# Side-chain replacements in a nanobody against an elongation factor-like protein

The target is a translation elongation factor-like protein from a Chloroflexota bacterium, possibly a single domain of it. The site is a patch of β-strands and adjoining loops, with aromatic, aliphatic and acidic side chains.

Target sequence: MEEELQYVGVVTRFFTRISVAVVMLEDELYLDDWVLIYGPQTNVEQQVTSIQVNHQAIDKGEPGEEIAIKVDELVREGDEVYLILAEA

Starting nanobody: DVQLQASGGGSVQAGGSLRLSCVASQNISSFELLGWYRQVPGSQRERVALIINSYIWYAGSVEGRFTISRDNAKNSIYLQMNNLKPEDSAVYYCRAEQDSDYWGQGTQVTVSS

Folding the sequences together gives this model.
Amino acid sequence: MEEELQYVGVVTRFFTRISVAVVMLEDELYLDDWVLIYGPQTNVEQQVTSIQVNHQAIDKGEPGEEIAIKVDELVREGDEVYLILAEA
Amino acid sequence: DVQLQASGGGSVQAGGSLRLSCVASQNISSFELLGWYRQVPGSQRERVALIINSYIWYAGSVEGRFTISRDNAKNSIYLQMNNLKPEDSAVYYCRAEQDSDYWGQGTQVTVSS
């Protein structure tokens, strides 16, 4: 197995109309990172193209923050969020 | 319906090794998630090592010591556990998920000082 994952958080809310997931972070997440969002009905691999906190765009989410990210597909509360690490 | 049979647990001294096996009653090549979890009585089950879409994840507490692998020909997933520590003592459960979520019955690992 060549590519590894780093757990970064969990989806706590999803806003269907604007395709935004709220993620409670346990580790850092940067704009342009690639993530896997995985759950019982969710298997989404995408780049993070937008991060917001308190309606302000930011480049980096920190552990302990709830951040909003734009998602490409439907996600659900409880879905796990993993950072896809570059090849080792 | 998929049945998972976990085995390979036992008692070892700190620093020792064990290899856990989990045999599925069906082909496992199409599962999105295969993995190992562990649970100490009174605590929630925690993730140990996962294969998701061919990506691998390890809990920080086991990284570098544990290795997850699979053998599709034997419908099996494995957890090689090296340099075991007393805090690794738990019941270890295998999991396989696609549309439905399947769990093994657990195998006890006990690491003594």

The structures are computed, and every effect on binding is a judgment from a modelled interface, with nothing measured. Numbering is sequential along each chain, without an antibody scheme. Every replacement was in the nanobody, and each mutant was built on and compared with the baseline, the best design up to that point.

## Mutant 1: L50M, I52Y, I56L, E97W

In CDR2, L50 grazed target Y82, I52 packed against target L5, L36, Y38 and Y82, and I56 made backbone hydrogen bonds with target E3 and L5. E97 in CDR3 packed against and hydrogen-bonded to target Y38.

The combination was predicted to be severely damaging, and no reliable pose emerged. Larger rings at 52 and 97 may have crowded the interface, but the four effects could not be separated.

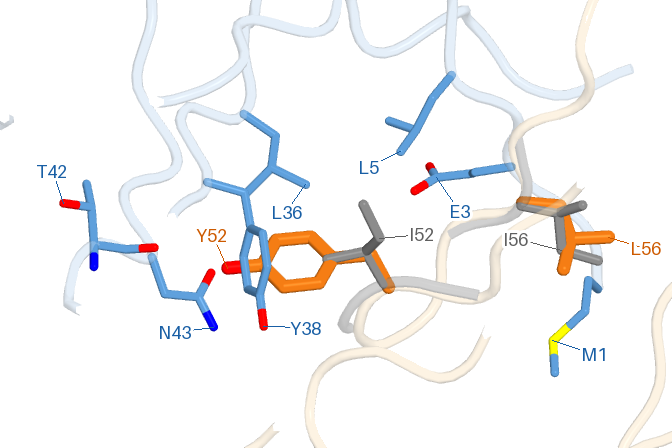
I52Y and I56L are overlaid on the earlier pose near target E3, L5, L36 and Y38, with old side chains gray, new ones orange and target residues blue. Here and below, any dashes link polar atoms that lie close in one sampled model; the description keeps to bonds found in a majority of the models.

## Mutant 2: I52E, Y55R, W57F

These CDR2 positions covered much of the site. I52 occupied its hydrophobic patch, Y55 lay against target E3, L5, E45 and I84 with a hydrogen bond to E45, and W57 covered target L5, Q6, Y7 and Y82.

Predicted affinity was lower. The pose shifted: R55 formed salt bridges with target E3 and E45, F57 moved onto the patch I52 had held, and E52 touched only target Y38. New backbone hydrogen bonds appeared, but CDR1 lost its packing. A charge at 52 plausibly suited that greasy patch poorly.

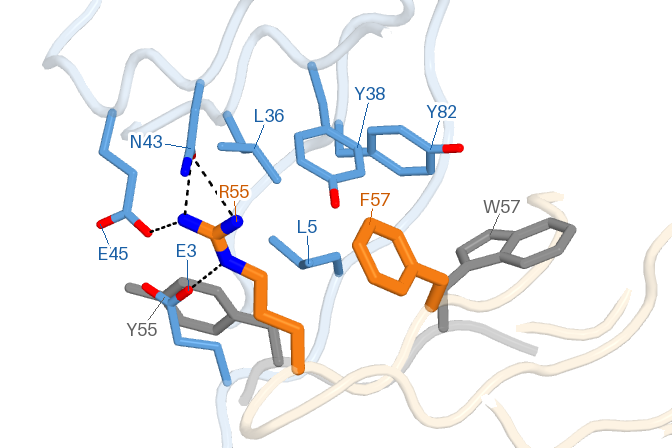
Y55R and W57F are shown with target E3, L5, L36, Y38, E45 and Y82.

## Mutant 3: L33S

L33, in CDR1, rested against target Y38. Replacing it with serine was predicted to be strongly deleterious. S33 still touched the ring, while neighboring E32 stopped packing against target N43. A small polar side chain probably buried the tyrosine less well.

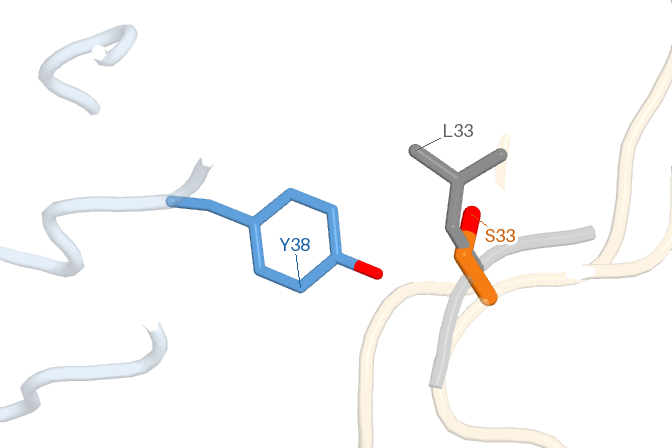
L33S is shown beside target Y38.

## Mutant 4: W57Y

The tryptophan at 57 spanned target L5, Q6, Y7 and Y82. Tyrosine was predicted to be beneficial, and this mutant became the baseline.

Y57 kept all those contacts except Q6, and framework R47 lost its hydrogen bond to target Y82. The contacts did not explain the gain, though the smaller ring may have fitted more comfortably.

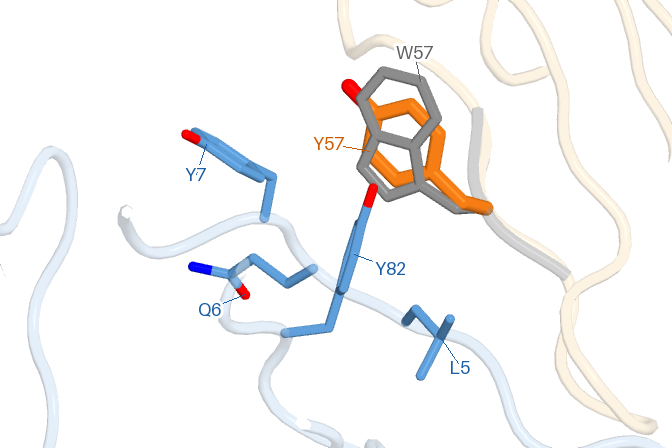
W57Y is shown among target L5, Q6, Y7 and Y82.

## Mutant 5: N53V

N53, in CDR2, hydrogen-bonded to target N43. With valine there, predicted affinity was much lower and the complex could not be modelled reliably. Valine's side chain cannot make that bond, and its branching may also have strained the CDR2 turn.

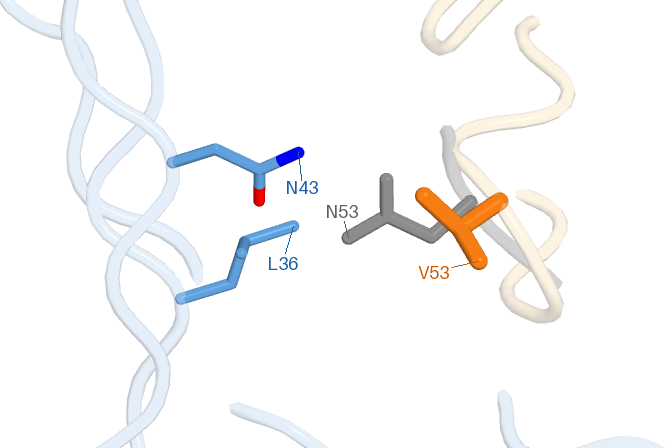
N53V is superimposed on the earlier pose near target L36 and N43.

## Mutant 6: E32P, S54R, Y55F, I56T

E32 in CDR1 touched target Y38 and hydrogen-bonded to target N43. In CDR2, S54 only brushed target E3, Y55 combined its packing with a hydrogen bond to target E45, and I56 rested on target E2.

Together, the replacements were predicted to be advantageous, and all four were carried forward. R54 formed salt bridges with target E3 and E45, while T56 hydrogen-bonded to target E2 and kept the backbone pairing. F55 and P32 retained their predecessors' packing without the hydrogen bonds, and E97 stopped packing on target Y38. Better complementarity to the acidic edge was a likely contributor, although this mutant isolated no single replacement.

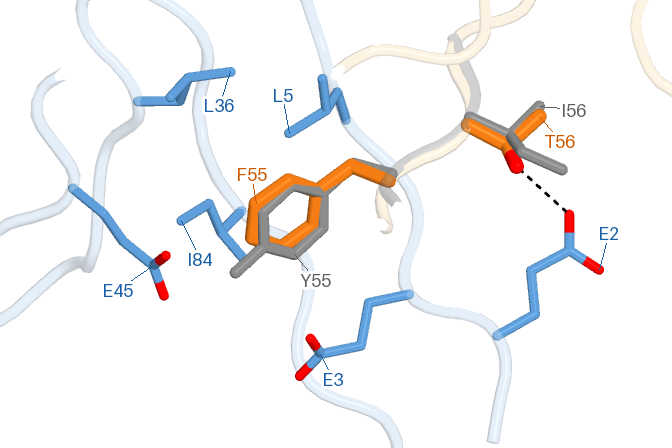
Y55F and I56T are shown with target E2, E3, L5, E45 and I84.

## Mutant 7: L33F, L50N, N53F, R54L

L33 leaned on target Y38 and L50 skimmed target Y82. N53 bonded to target N43, and R54 paired with target E3 and E45.

This set was predicted to be highly deleterious and gave no trustworthy pose. Removing both polar anchors while enlarging residue 33 offered several possible causes.

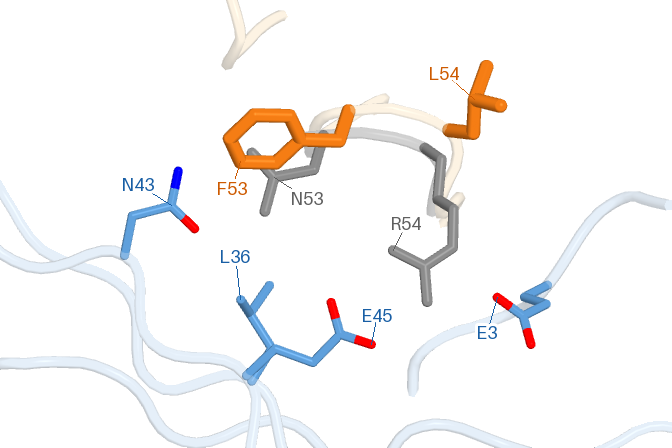
R54L and N53F are overlaid on the earlier pose near target E3, L36, N43 and E45.

## Mutant 8: P32R, L33N, Y57F

P32 and L33 both packed against target Y38, while Y57 sat on target L5, Y7 and Y82. Predicted affinity fell sharply.

R32 added hydrogen bonds to target Y38 and the backbone of target P40, N33 still touched Y38, and F57 kept the tyrosine's partners. The contacts therefore gave little explanation. By analogy with L33S, a polar residue at 33 was a reasonable suspect.

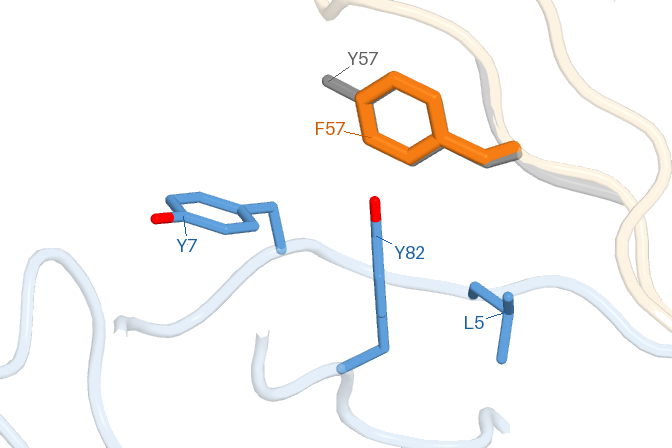
Y57F is shown against target L5, Y7 and Y82.

## Mutant 9: E97D, D99M, S100P

Of these CDR3 residues, E97 hydrogen-bonded to target Y38, while D99 and S100 had no persistent target contact. Predicted affinity was higher, so the baseline took on all three.

D97 both bonded to and packed against target Y38, and M99 reached target Y38 and P40. P100 made no lasting contact but may have stiffened the loop. Fuller burial of the tyrosine could explain the gain, though the credit belonged to the set.

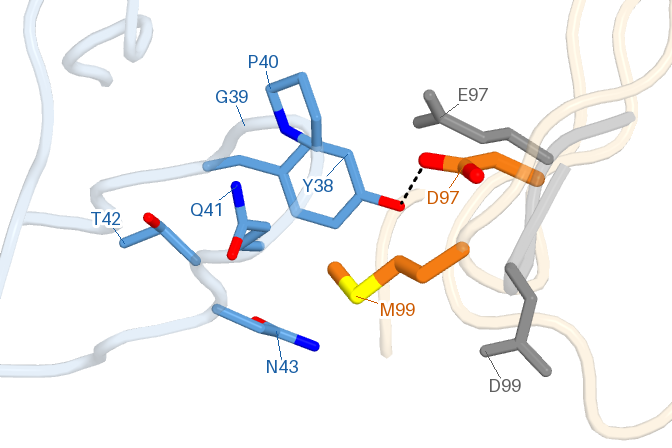
D99M and E97D are shown near target Y38, G39, P40 and N43.

## Mutant 10: R54L

R54 formed salt bridges with target E3 and E45. On its own, leucine was predicted to be very damaging. L54 found no steady partner, and T56 lost its hydrogen bond to target E2. The positive charge probably helped hold this end of CDR2 against the acidic edge.

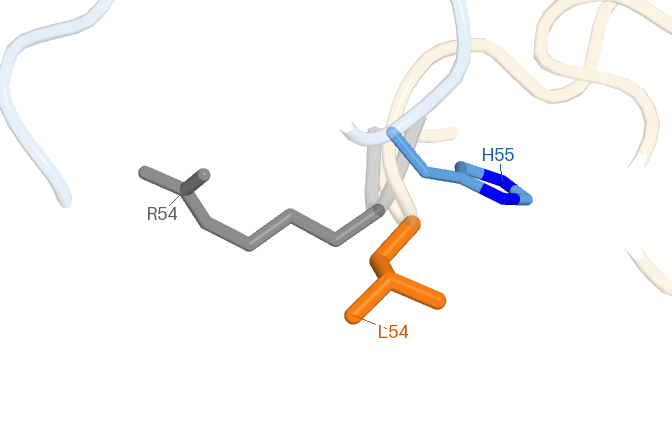
R54L is shown with target H55, with the earlier binder overlaid on the new pose.

## Mutant 11: L33V, L50F, N53S, F55L

L33 contacted target Y38, L50 lightly touched target Y82, N53 bonded to target N43, and F55 covered target E3, L5, E45 and I84.

The result was a much lower predicted affinity. V33 and F50 kept their partners, but S53 lost target N43 and L55 lost target E45. P32 also left target Y38, and I52 left target L5 and Y82. Three smaller side chains seemed to have loosened the interface broadly.

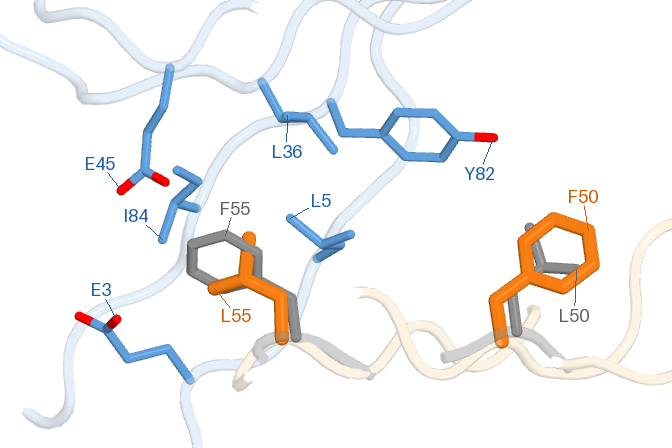
F55L and L50F are shown with target E3, L5, E45, Y82 and I84.

## Mutant 12: L33F

Here the leucine against target Y38 was exchanged for an aromatic ring, with nothing else altered. The replacement was predicted to be strongly deleterious.

F33 still packed on the tyrosine, and L50 even gained packing on target Y82, so the contacts did not account for the drop. Taken with L33S, it suggested that size and shape mattered here as well as hydrophobicity.

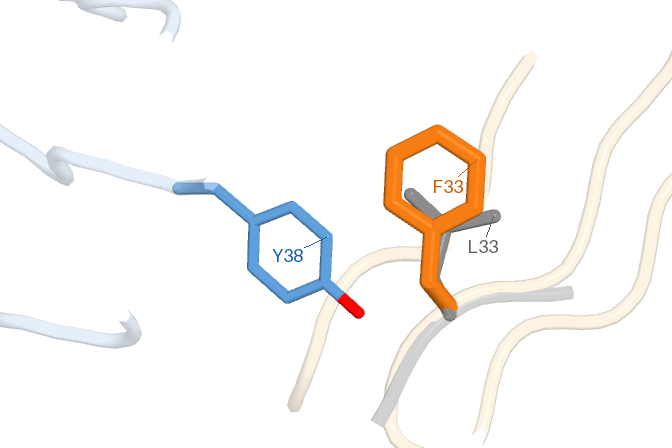
L33F is shown next to target Y38.

## Mutant 13: D97V

D97 packed against target Y38 and hydrogen-bonded to it. Predicted affinity was far lower with valine. V97 hardly reached the tyrosine, and M99 lost its packing there too. The carboxylate, whether from glutamate or aspartate, probably anchored CDR3 to the tyrosine hydroxyl.

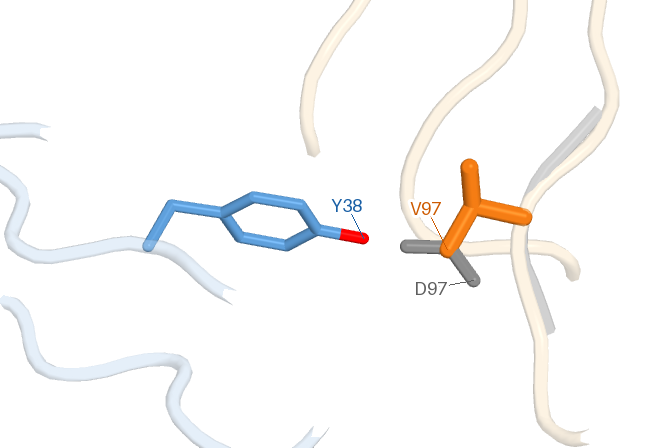
D97V is shown beside target Y38.

## Mutant 14: Y57I

Y57 lay across target L5, Y7 and Y82. Isoleucine was predicted to be deleterious.

I57 kept those partners and added target Q6, and R47 regained its hydrogen bond to target Y82. The same two contacts had been present with tryptophan, which also trailed tyrosine. A flat, medium-sized ring probably mattered more than either contact.

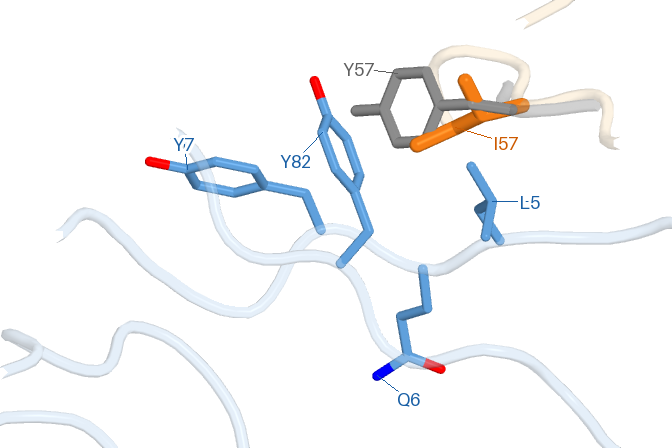
Y57I is shown among target L5, Q6, Y7 and Y82.

## Mutant 15: P32V, I52W, F55Y, Y57M

P32 touched target Y38, and I52 sat among target L5, L36, Y38 and Y82. F55 and Y57 flanked it, both contacting target L5.

These replacements were predicted to be severely damaging, with no dependable pose. Tyrosine at 55 had been accommodated in the starting design, so bulk at 52 or loss of the ring at 57 seemed likelier causes.

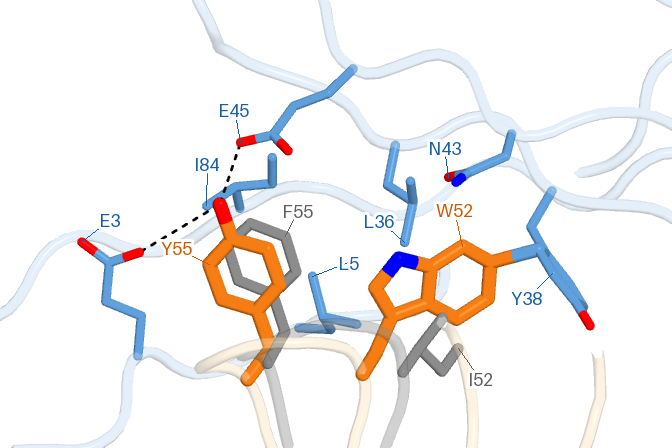
I52W and F55Y are superimposed on the earlier pose near target L5, L36, Y38, E45 and I84.

## Mutant 16: L33I, I52Y, D97M

L33, I52 and D97 all packed against target Y38, with D97 also supplying a hydrogen bond. Predicted affinity dropped steeply, and no convincing pose was found. Losing the carboxylate may have been enough, although every mutant with an aromatic residue at 52 also lacked a reliable pose.

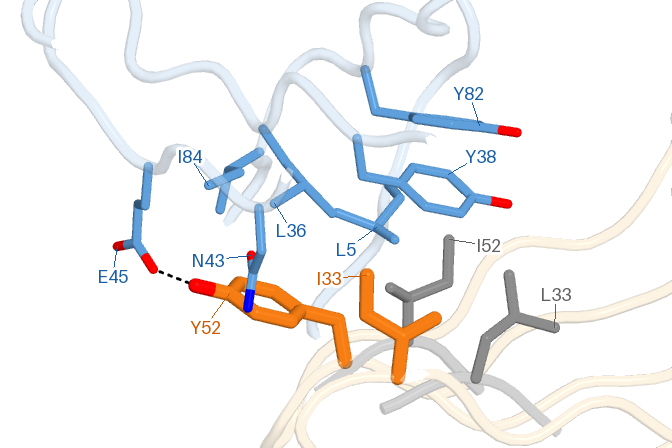
I52Y and L33I are overlaid on the earlier pose near target L5, L36, Y38 and Y82.

## What this target wants from a binder

The best design was mutant 9, carrying E32P, S54R, Y55F, I56T, W57Y, E97D, D99M and S100P. Its interface was modelled with confidence, and its predicted binding was far better than that of the start.

Final nanobody: DVQLQASGGGSVQAGGSLRLSCVASQNISSFPLLGWYRQVPGSQRERVALIINRFTYYAGSVEGRFTISRDNAKNSIYLQMNNLKPEDSAVYYCRADQMPDYWGQGTQVTVSS

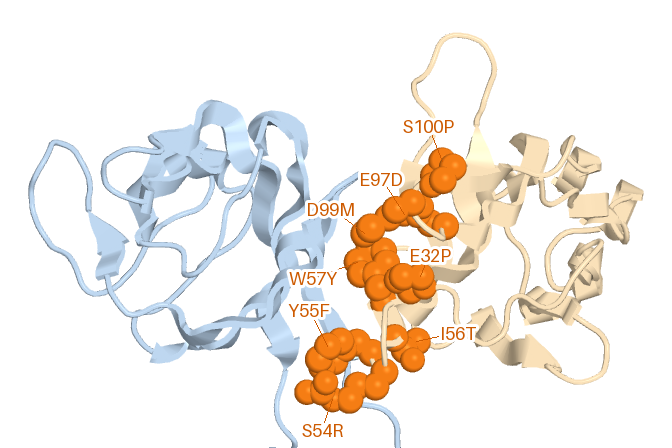
The final complex is shown with the target pale blue, the nanobody pale orange and side chains that differ from the start as orange spheres.

The predictions favored enclosing target Y38 with leucine at 33 and a hydrogen-bonding carboxylate at 97, supported by P32 and M99. On the neighboring hydrophobic surface they favored a compact isoleucine at 52, an aromatic ring at 55, and tyrosine over tryptophan or isoleucine at 57.

Around that core, they favored asparagine at 53 for target N43 and arginine at 54 for target E3 and E45. T56 paired its backbone with target E3 and L5, and framework R47 kept its salt bridge to target E80.

The predictions argued against serine or phenylalanine at 33, and against hydrophobic replacements for the polar anchors at 53, 54 and 97. Bulky or charged residues at 52 also looked unfavorable, though they were only tested in combinations. Extra contacts alone were a poor guide to predicted affinity.